Side-chain edits in an antibody Fv modelled against bacterial ribosome-binding factor A

Target, ribosome-binding factor A: MLDYKRTDRIGALMQREISDILQRQIKDPRVGFCTVTHVEVSNDLRHAKVRVSIMGDENQRQNSMAGLKNAAGFIRREIGQRLSLRYTPEIRFIRDKSVDYILTVDKLLKEIETEYGKGARVKKLY

Starting Fv: VH: EVQLQQFGAELVKPGASVKISCKASGYTFTKYFMDWVKQSHGKSLEWIGDIWVVTDSTVYNQKFKGKATLTVDKSSSTAYMELRSLTSEDTAIYYCARVYNMWFNHWGQGTSVTVSS VL: DIVMTQSPSSLSVSAGEKVTMSCKSSQSLLSPDKKNNFLAWYQQKPGQPPKLLISGASTRASGVPDRFTGSGSGTDFTLTISSVQAEDLAVYYCQNSRRSPYTFGAGTKLELK

Modelled complex:
Amino acid sequence: MLDYKRTDRIGALMQREISDILQRQIKDPRVGFCTVTHVEVSNDLRHAKVRVSIMGDENQRQNSMAGLKNAAGFIRREIGQRLSLRYTPEIRFIRDKSVDYILTVDKLLKEIETEYGKGARVKKLY
Amino acid sequence: EVQLQQFGAELVKPGASVKISCKASGYTFTKYFMDWVKQSHGKSLEWIGDIWVVTDSTVYNQKFKGKATLTVDKSSSTAYMELRSLTSEDTAIYYCARVYNMWFNHWGQGTSVTVSS
Amino acid sequence: DIVMTQSPSSLSVSAGEKVTMSCKSSQSLLSPDKKNNFLAWYQQKPGQPPKLLISGASTRASGVPDRFTGSGSGTDFTLTISSVQAEDLAVYYCQNSRRSPYTFGAGTKLELK
Repeated sequence: MLDYKRTDRIGALMQREISDILQRQIKDPRVGFCTVTHVEVSNDLRHAKVRVSIMGDENQRQNSMAGLKNAAGFIRREIGQRLSLRYTPEIRFIRDKSVDYILTVDKLLKEIETEYGKGARVKKLY
Repeated sequence: EVQLQQFGAELVKPGASVKISCKASGYTFTKYFMDWVKQSHGKSLEWIGDIWVVTDSTVYNQKFKGKATLTVDKSSSTAYMELRSLTSEDTAIYYCARVYNMWFNHWGQGTSVTVSS
Repeated sequence: DIVMTQSPSSLSVSAGEKVTMSCKSSQSLLSPDKKNNFLAWYQQKPGQPPKLLISGASTRASGVPDRFTGSGSGTDFTLTISSVQAEDLAVYYCQNSRRSPYTFGAGTKLELK
């Protein structure tokens, strides 16, 4: 059983390197502005969930997700070489919707301020 | 339009430190790496390092570890590089550059640092 | 570190001549899927920051005239200017974009006779 700290460190290293690959080495024009927000590596080190925040409308988001899916094999091979891993986790991209959630909460807070006036205090419930 | 604004020149004494800035505009600052490049007079370009703005994660060229420190202020969309223990070998033009679509396609105009002996 | 070696260090040519310049890397810049070379060429005119000229070893950046041609793969790369113009007087740098440190060559200076 792997140390919890070890999988966290591998995840952080992969987040850094995947972000670099997306910025410097992805040629697919479908892949728009993406931010890697988190990488979760399974305890057996065989799988990695890569959470991405994607700018744009829903069509642009769908195109970016398709491009990332097609690039996953390339990114996995590049990661293995960069990190000198004996076995590189399989990579799956998952859309991180937390940015959209934050925007929804911001809208609710603005509606409360408008209805009850400036200075109403509504703490974020998440 | 993407712009990376750097300011002109710094004249500093040996042994001192200098902190130079790069103000970004025209894009979402937190979505991109910021890279720094040194150019000594009449010489080649040297990659100093980069910073992943979202996480403040830095990677340095080994040659510049202990010399350069890269930071960002996300609220002002400004990247910084501090150079310490300056010697005449640090006299150079220092560029910030943003990576987009594979390459360094946006560069600041550079800050000239002169270390007087 | 990937060492980038450019040759020659300078070229002196007449306007309209064809020039070639070499960039060699100490390690392959070819992608693991063998579809891409992570090599860039930059042009730097006096008093200016570098400007991206060629990406992916062979793809011209926006606004770059078609007289500039990048070629090569793996460890050996060439920049060719088919008919040199006065405005092409600059130093040309190649760069590794495969792995950090993202190293540059020493440059090839192009001058007119």

Fv residues carry H: (heavy) or L: (light) and are numbered sequentially along each chain; unprefixed residues belong to the target. All structures and outcomes are computed, and none is measured.

The heavy chain meets a helix bearing R16, S19, D20, Q23 and R24, along with F33 and M55 in neighbouring loops. The light chain reaches Q25, K27 and a second helix bearing F74, R77, E78, Q81 and R82. Each variant is built on the working design, the best so far, initially the starting Fv.

Variant 1. The edit is W to D at position H:52, in CDR-H2, where the tryptophan packs against S19. The model expects diminished binding, and the edit is dropped. No reliable pose emerges, but a small charged group probably cannot replace the broad indole surface against the helix.

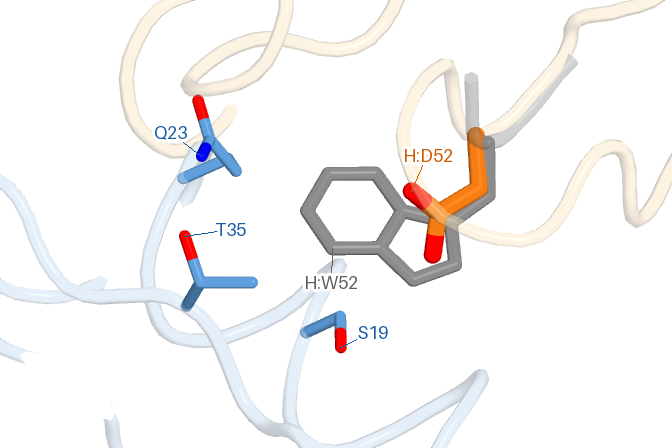
W to D at H:52 near S19, Q23 and T35, overlaid on the earlier pose, with the old side chain gray, the new one orange and target residues blue. Throughout, dashed lines are the polar contacts of just the one model drawn; the text follows the consensus of the predictions, so the two can differ.

Variant 2. The edits are Y to N at H:32, D to E at H:50, V to F at H:99 and F to I at L:38. H:D50 forms salt bridges with R16 and R24, H:Y32 touches F33, H:V99 lies against Q23 and R24, and L:F38 covers Q25 and F74. Predicted affinity declines, so the working design stays. The placement is uncertain, and no single edit can be blamed.

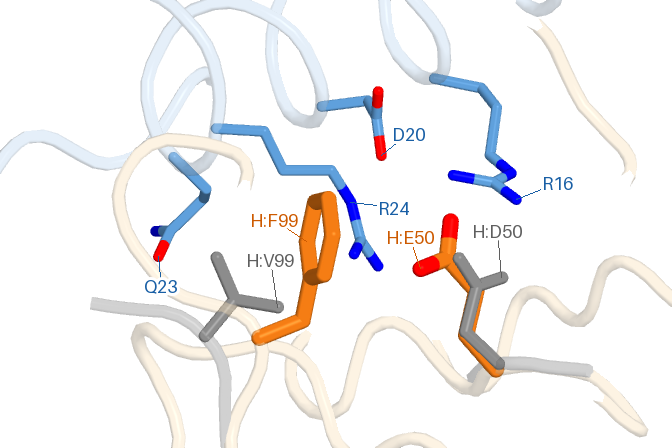
D to E at H:50 and V to F at H:99, overlaid on the earlier pose near R16, D20, Q23 and R24.

Variant 3. This combines F to L at H:33, D to H at H:50, V to L at H:59 and V to T at H:99. H:F33 spans R16, S19, D20 and Q23, and H:V59 touches R16, beside the contacts of H:D50 and H:V99. The variant is predicted to bind worse than the working design and is discarded. Its pose is unresolved; losing both a ring and an acid facing one helix is a plausible cause.

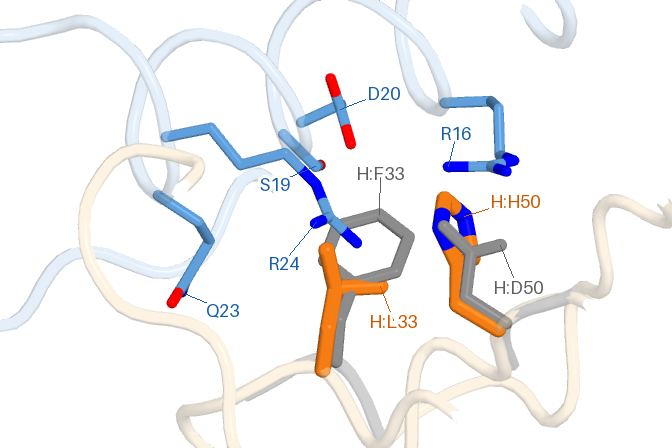
F to L at H:33 and D to H at H:50, overlaid on the earlier pose near R16, S19, D20, Q23 and R24.

Variant 4. CDR-H3 receives V to L at H:99, Y to V at H:100 and N to Y at H:101, alongside N to E at L:36. H:V99 contacts Q23 and R24, H:Y100 rests on F33, H:N101 grazes Q23, and L:N36 hydrogen-bonds to K27. Expected binding weakens, and nothing is kept. Without a dependable pose, the cause remains open.

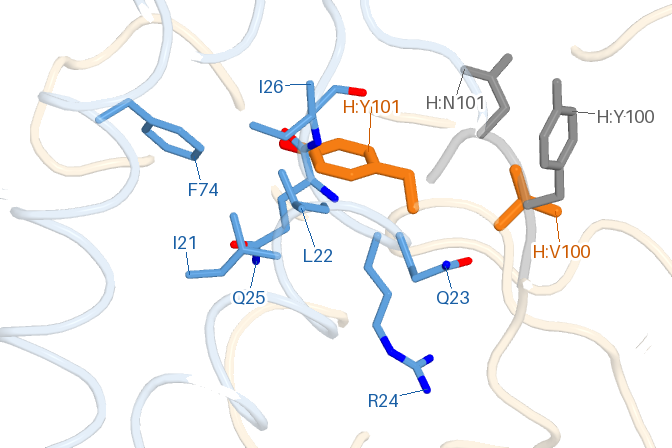
N to Y at H:101 and Y to V at H:100, overlaid on the earlier pose near I21 through I26 and F74.

Variant 5. The sole edit is D to Q at H:50, whose carboxylate pairs with R16 and R24 but sits close to the acidic D20. Affinity is predicted to fall, and aspartate stays. No pose is trustworthy, but the salt bridges apparently outweigh repulsion from D20. Glutamate, among other edits, also appears in a variant predicted to be weaker, so length may matter as well as charge.

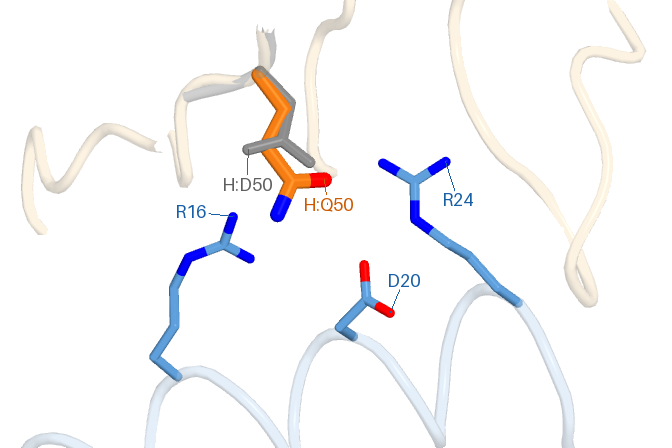
D to Q at H:50, overlaid on the earlier pose near R16, D20 and R24.

Variant 6. The edit is Y to I at L:102, a CDR-L3 residue that hydrogen-bonds to D20 and packs against R24. This variant is expected to bind less well and is set aside. The model cannot place it reliably. Isoleucine lacks both the hydroxyl and the flat ring, and either loss could matter.

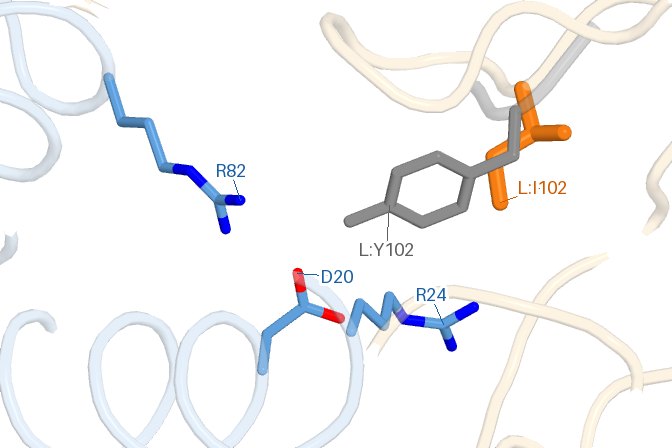
Y to I at L:102, overlaid on the earlier pose near D20, R24 and R82.

Variant 7. The edits are Y to F at H:32, D to N at H:50, F to I at L:38 and R to P at L:98. The first three sites face F33, the R16/R24 pair and Q25/F74, respectively. L:R98 forms a salt bridge with E78 and hydrogen bonds with Q25, Q81 and R82. The model expects weaker binding, and the set is dropped. No firm pose results, though removing charge pairs on both helices is a likely cost.

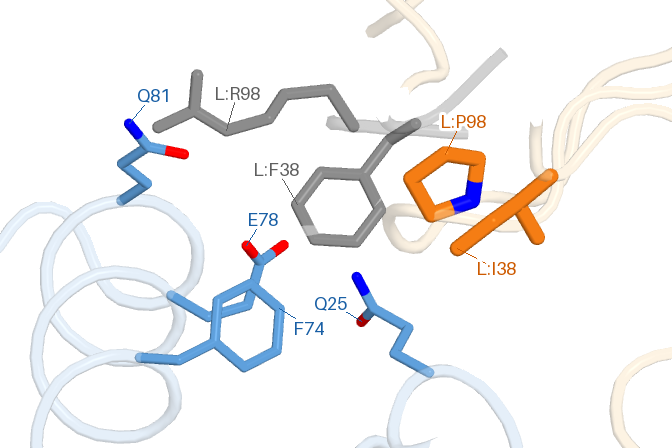
R to P at L:98 and F to I at L:38, with Q25, F74, E78 and Q81.

Variant 8. The edit is K to Y at H:31, in CDR-H1, where lysine packs against M55 and its backbone hydrogen-bonds to Q23. Predicted affinity improves, and this becomes the working design. Tyrosine keeps the same contacts, while H:W52 gains packing on V36. The contacts explain little, but a ring may suit the nonpolar surface around M55 better than a charge.

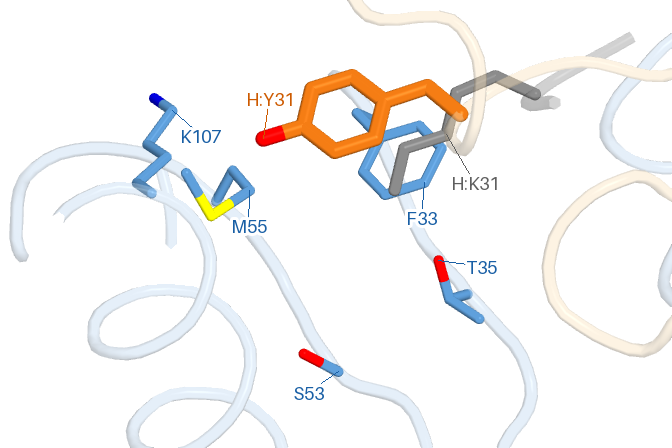
K to Y at H:31, with F33, T35, S53, M55 and K107.

Variant 9. This combines Y to L at H:32, W to R at H:103, P to S at L:32 and N to T at L:36. H:Y32 brushes Q23 and F33, and H:W103 packs on K27 and P29 and bonds to the K27 backbone. L:P32 lies against R77, E78 and Q81, and L:N36 grazes K27. The variant is predicted to bind better than the working design, and all four edits carry forward. H:L32 packs on Q23, H:R103 adds a hydrogen bond to the V31 backbone, and L:S32 hydrogen-bonds to E78, while L:T36 remains marginal. H:Y31 also reaches C34 and I54, and H:W52 bonds to T35. The added polar contacts may help, but no edit is isolated.

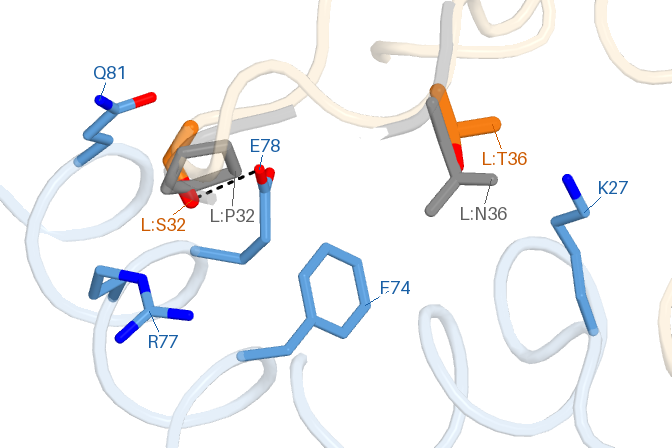
P to S at L:32 and N to T at L:36, with K27, F74, R77, E78 and Q81.

Variant 10. The edits are T to H at H:55, Y to Q at H:100, N to D at H:105 and S to K at L:97. H:T55 and H:N105 make no lasting contact. H:Y100 packs on Q23, G32 and F33 and bonds to the G32 backbone, and the L:S97 backbone bonds to Q25. The model expects improved binding, and the set is adopted. H:H55 bonds to the V36 backbone and packs on T37, and H:M102 gains a backbone bond with I26. These gains may offset H:Q100 retaining only F33, and L:K97 keeping its bond but approaching the like-charged R24. H:D105 stays out of contact.

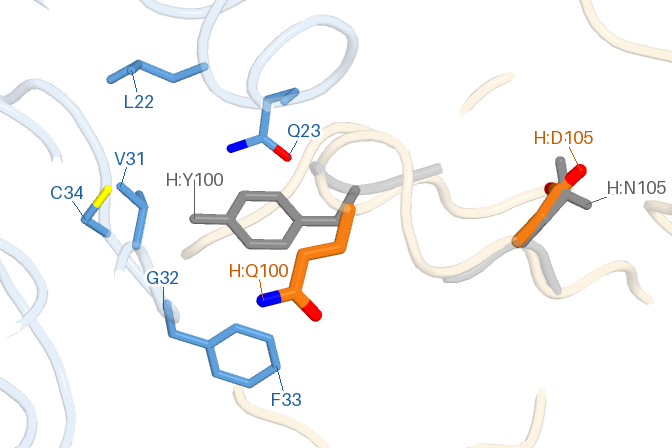
Y to Q at H:100 and N to D at H:105, with L22, Q23 and V31 through C34.

Variant 11. The edits are Y to E at H:31, T to D at H:58, T to M at L:36 and R to K at L:99. H:Y31 now covers F33, C34, T35, S53, I54, M55 and L103, hydrogen-bonding to S53. H:T58 grazes R16, L:T36 grazes K27, and L:R99 bonds to the Q81 backbone and packs on R82. Predicted affinity drops sharply, and the working design stands. H:E31 keeps only F33, L:K99 disengages, and H:W52 loses T35 and V36, although L:M36 packs on K27. Exchanging a ring for a charge on a largely nonpolar patch probably contributes.

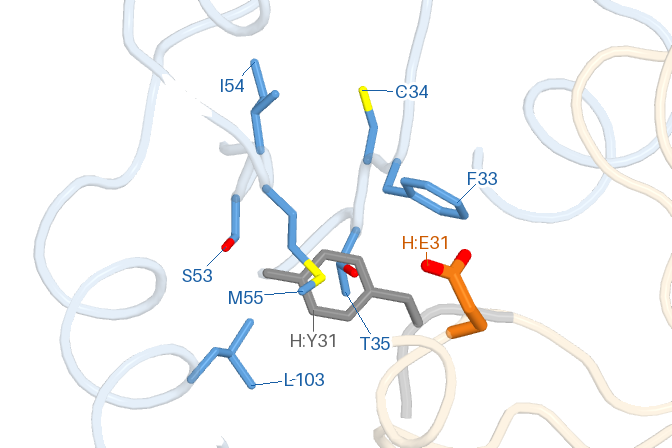
Y to E at H:31, with F33 through T35, S53 through M55 and L103.

Variant 12. This combines S to E at H:57, N to P at H:101, S to K at L:31 and Y to W at L:102. H:S57 hydrogen-bonds to R16, H:N101 to the Q23 and V31 backbones, and L:Y102 to D20; L:S31 brushes F74 and E78. The variant is expected to bind far worse and is discarded. The pose shifts and those bonds vanish, while L:K31 packs on F74 and L:W102 on R24. Proline has no backbone NH to donate and may unsettle CDR-H3, where H:M102 also loses its bond to I26.

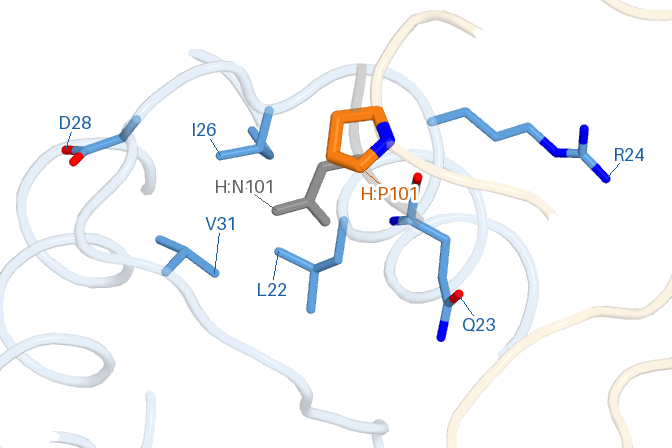
N to P at H:101, with L22, Q23, R24, I26, D28 and V31.

Variant 13. The edits are L to F at H:32, D to E at H:35, R to G at L:99 and Y to W at L:102. The old residues contact Q23/F33, R24, Q81/R82 and D20/R24, respectively. The model expects much weaker binding, and none is kept. H:E35 preserves the R24 salt bridge, but H:F32 loses Q23, L:G99 makes no stable contact, and L:W102 packs without bonding to D20. That lost bond may matter, since tryptophan supplies a ring but no hydroxyl.

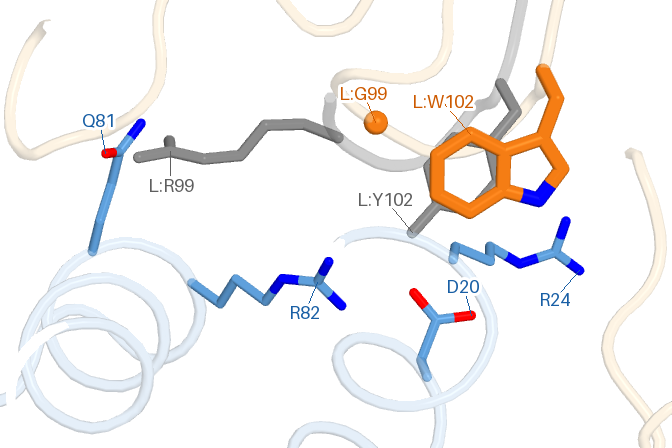
Y to W at L:102 and R to G at L:99, with D20, R24, Q81 and R82.

Variant 14. The edits are W to S at H:52, M to D at H:102, T to E at L:36 and F to Q at L:38. H:W52 covers Q15, R16, S19 and V36 and bonds to T35. H:M102 packs on Q25 and K27 and pairs with the I26 backbone, L:T36 grazes K27, and L:F38 covers Q25 and F74. Computed affinity declines steeply, so the set is dropped. H:S52 only brushes R16, H:D102 disengages, and L:Q38 bonds to Q25 but loses F74. A new salt bridge from L:E36 to K27 apparently cannot repay the lost packing.

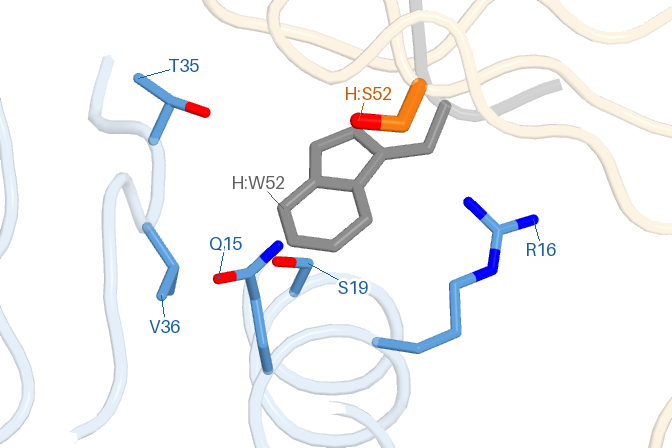
W to S at H:52, with Q15, R16, S19, T35 and V36.

Variant 15. This combines T to S at H:30, F to V at H:33, R to E at L:98 and Y to S at L:102. H:T30 grazes L103, H:F33 spans the R16 helix, L:R98 pairs with E78, and L:Y102 engages D20 and R24. The variant is predicted to bind far worse and is not kept. No credible pose forms; likely costs are the lost rings and an acid facing E78.

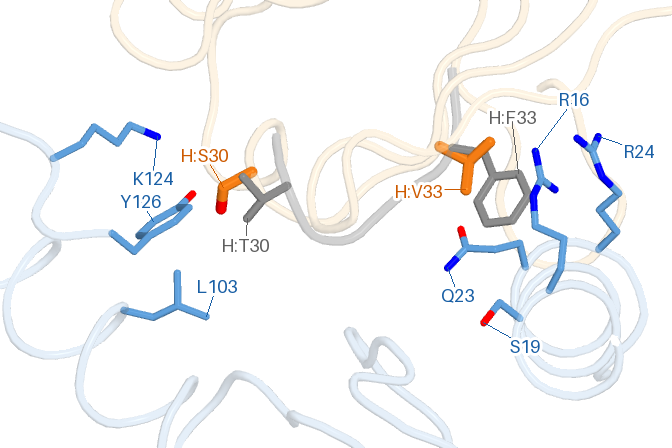
F to V at H:33 and T to S at H:30, overlaid on the earlier pose near R16, S19, Q23, R24 and L103.

The best design is variant 10, which includes the edits of variants 8 and 9. Its interface is modelled with confidence, and its predicted binding is far better than that of the starting Fv.

Final Fv: VH: EVQLQQFGAELVKPGASVKISCKASGYTFTYLFMDWVKQSHGKSLEWIGDIWVVHDSTVYNQKFKGKATLTVDKSSSTAYMELRSLTSEDTAIYYCARVQNMRFDHWGQGTSVTVSS VL: DIVMTQSPSSLSVSAGEKVTMSCKSSQSLLSSDKKTNFLAWYQQKPGQPPKLLISGASTRASGVPDRFTGSGSGTDFTLTISSVQAEDLAVYYCQNKRRSPYTFGAGTKLELK

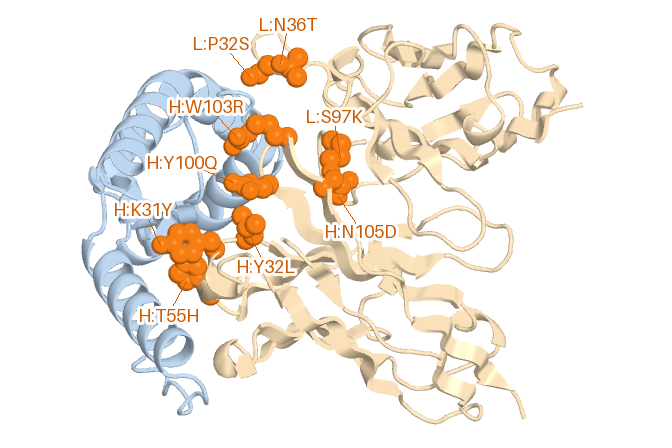
The final complex, with the target pale blue, the binder pale orange and side chains that differ from the start as orange spheres.

The predictions favor aspartate at H:50 for R16 and R24, tryptophan at H:52 against the helix and adjoining strand, tyrosine at L:102 for D20 and R24, and tyrosine at H:31 on the patch around M55. Each preference has single-edit support. Evidence from grouped edits or contacts alone also favors an acid at H:35, phenylalanine at H:33 and L:38, arginine at L:98 and L:99, and H:N101 and H:M102 bonding to the target's backbone. Small polar L:S32 and hydrogen-bonding H:H55 appear to suit the edges. The modelled results argue against shrinking the central rings, neutralizing H:50, placing acids at H:31 or L:98, putting proline at H:101, or trading broad packing for an outlying salt bridge.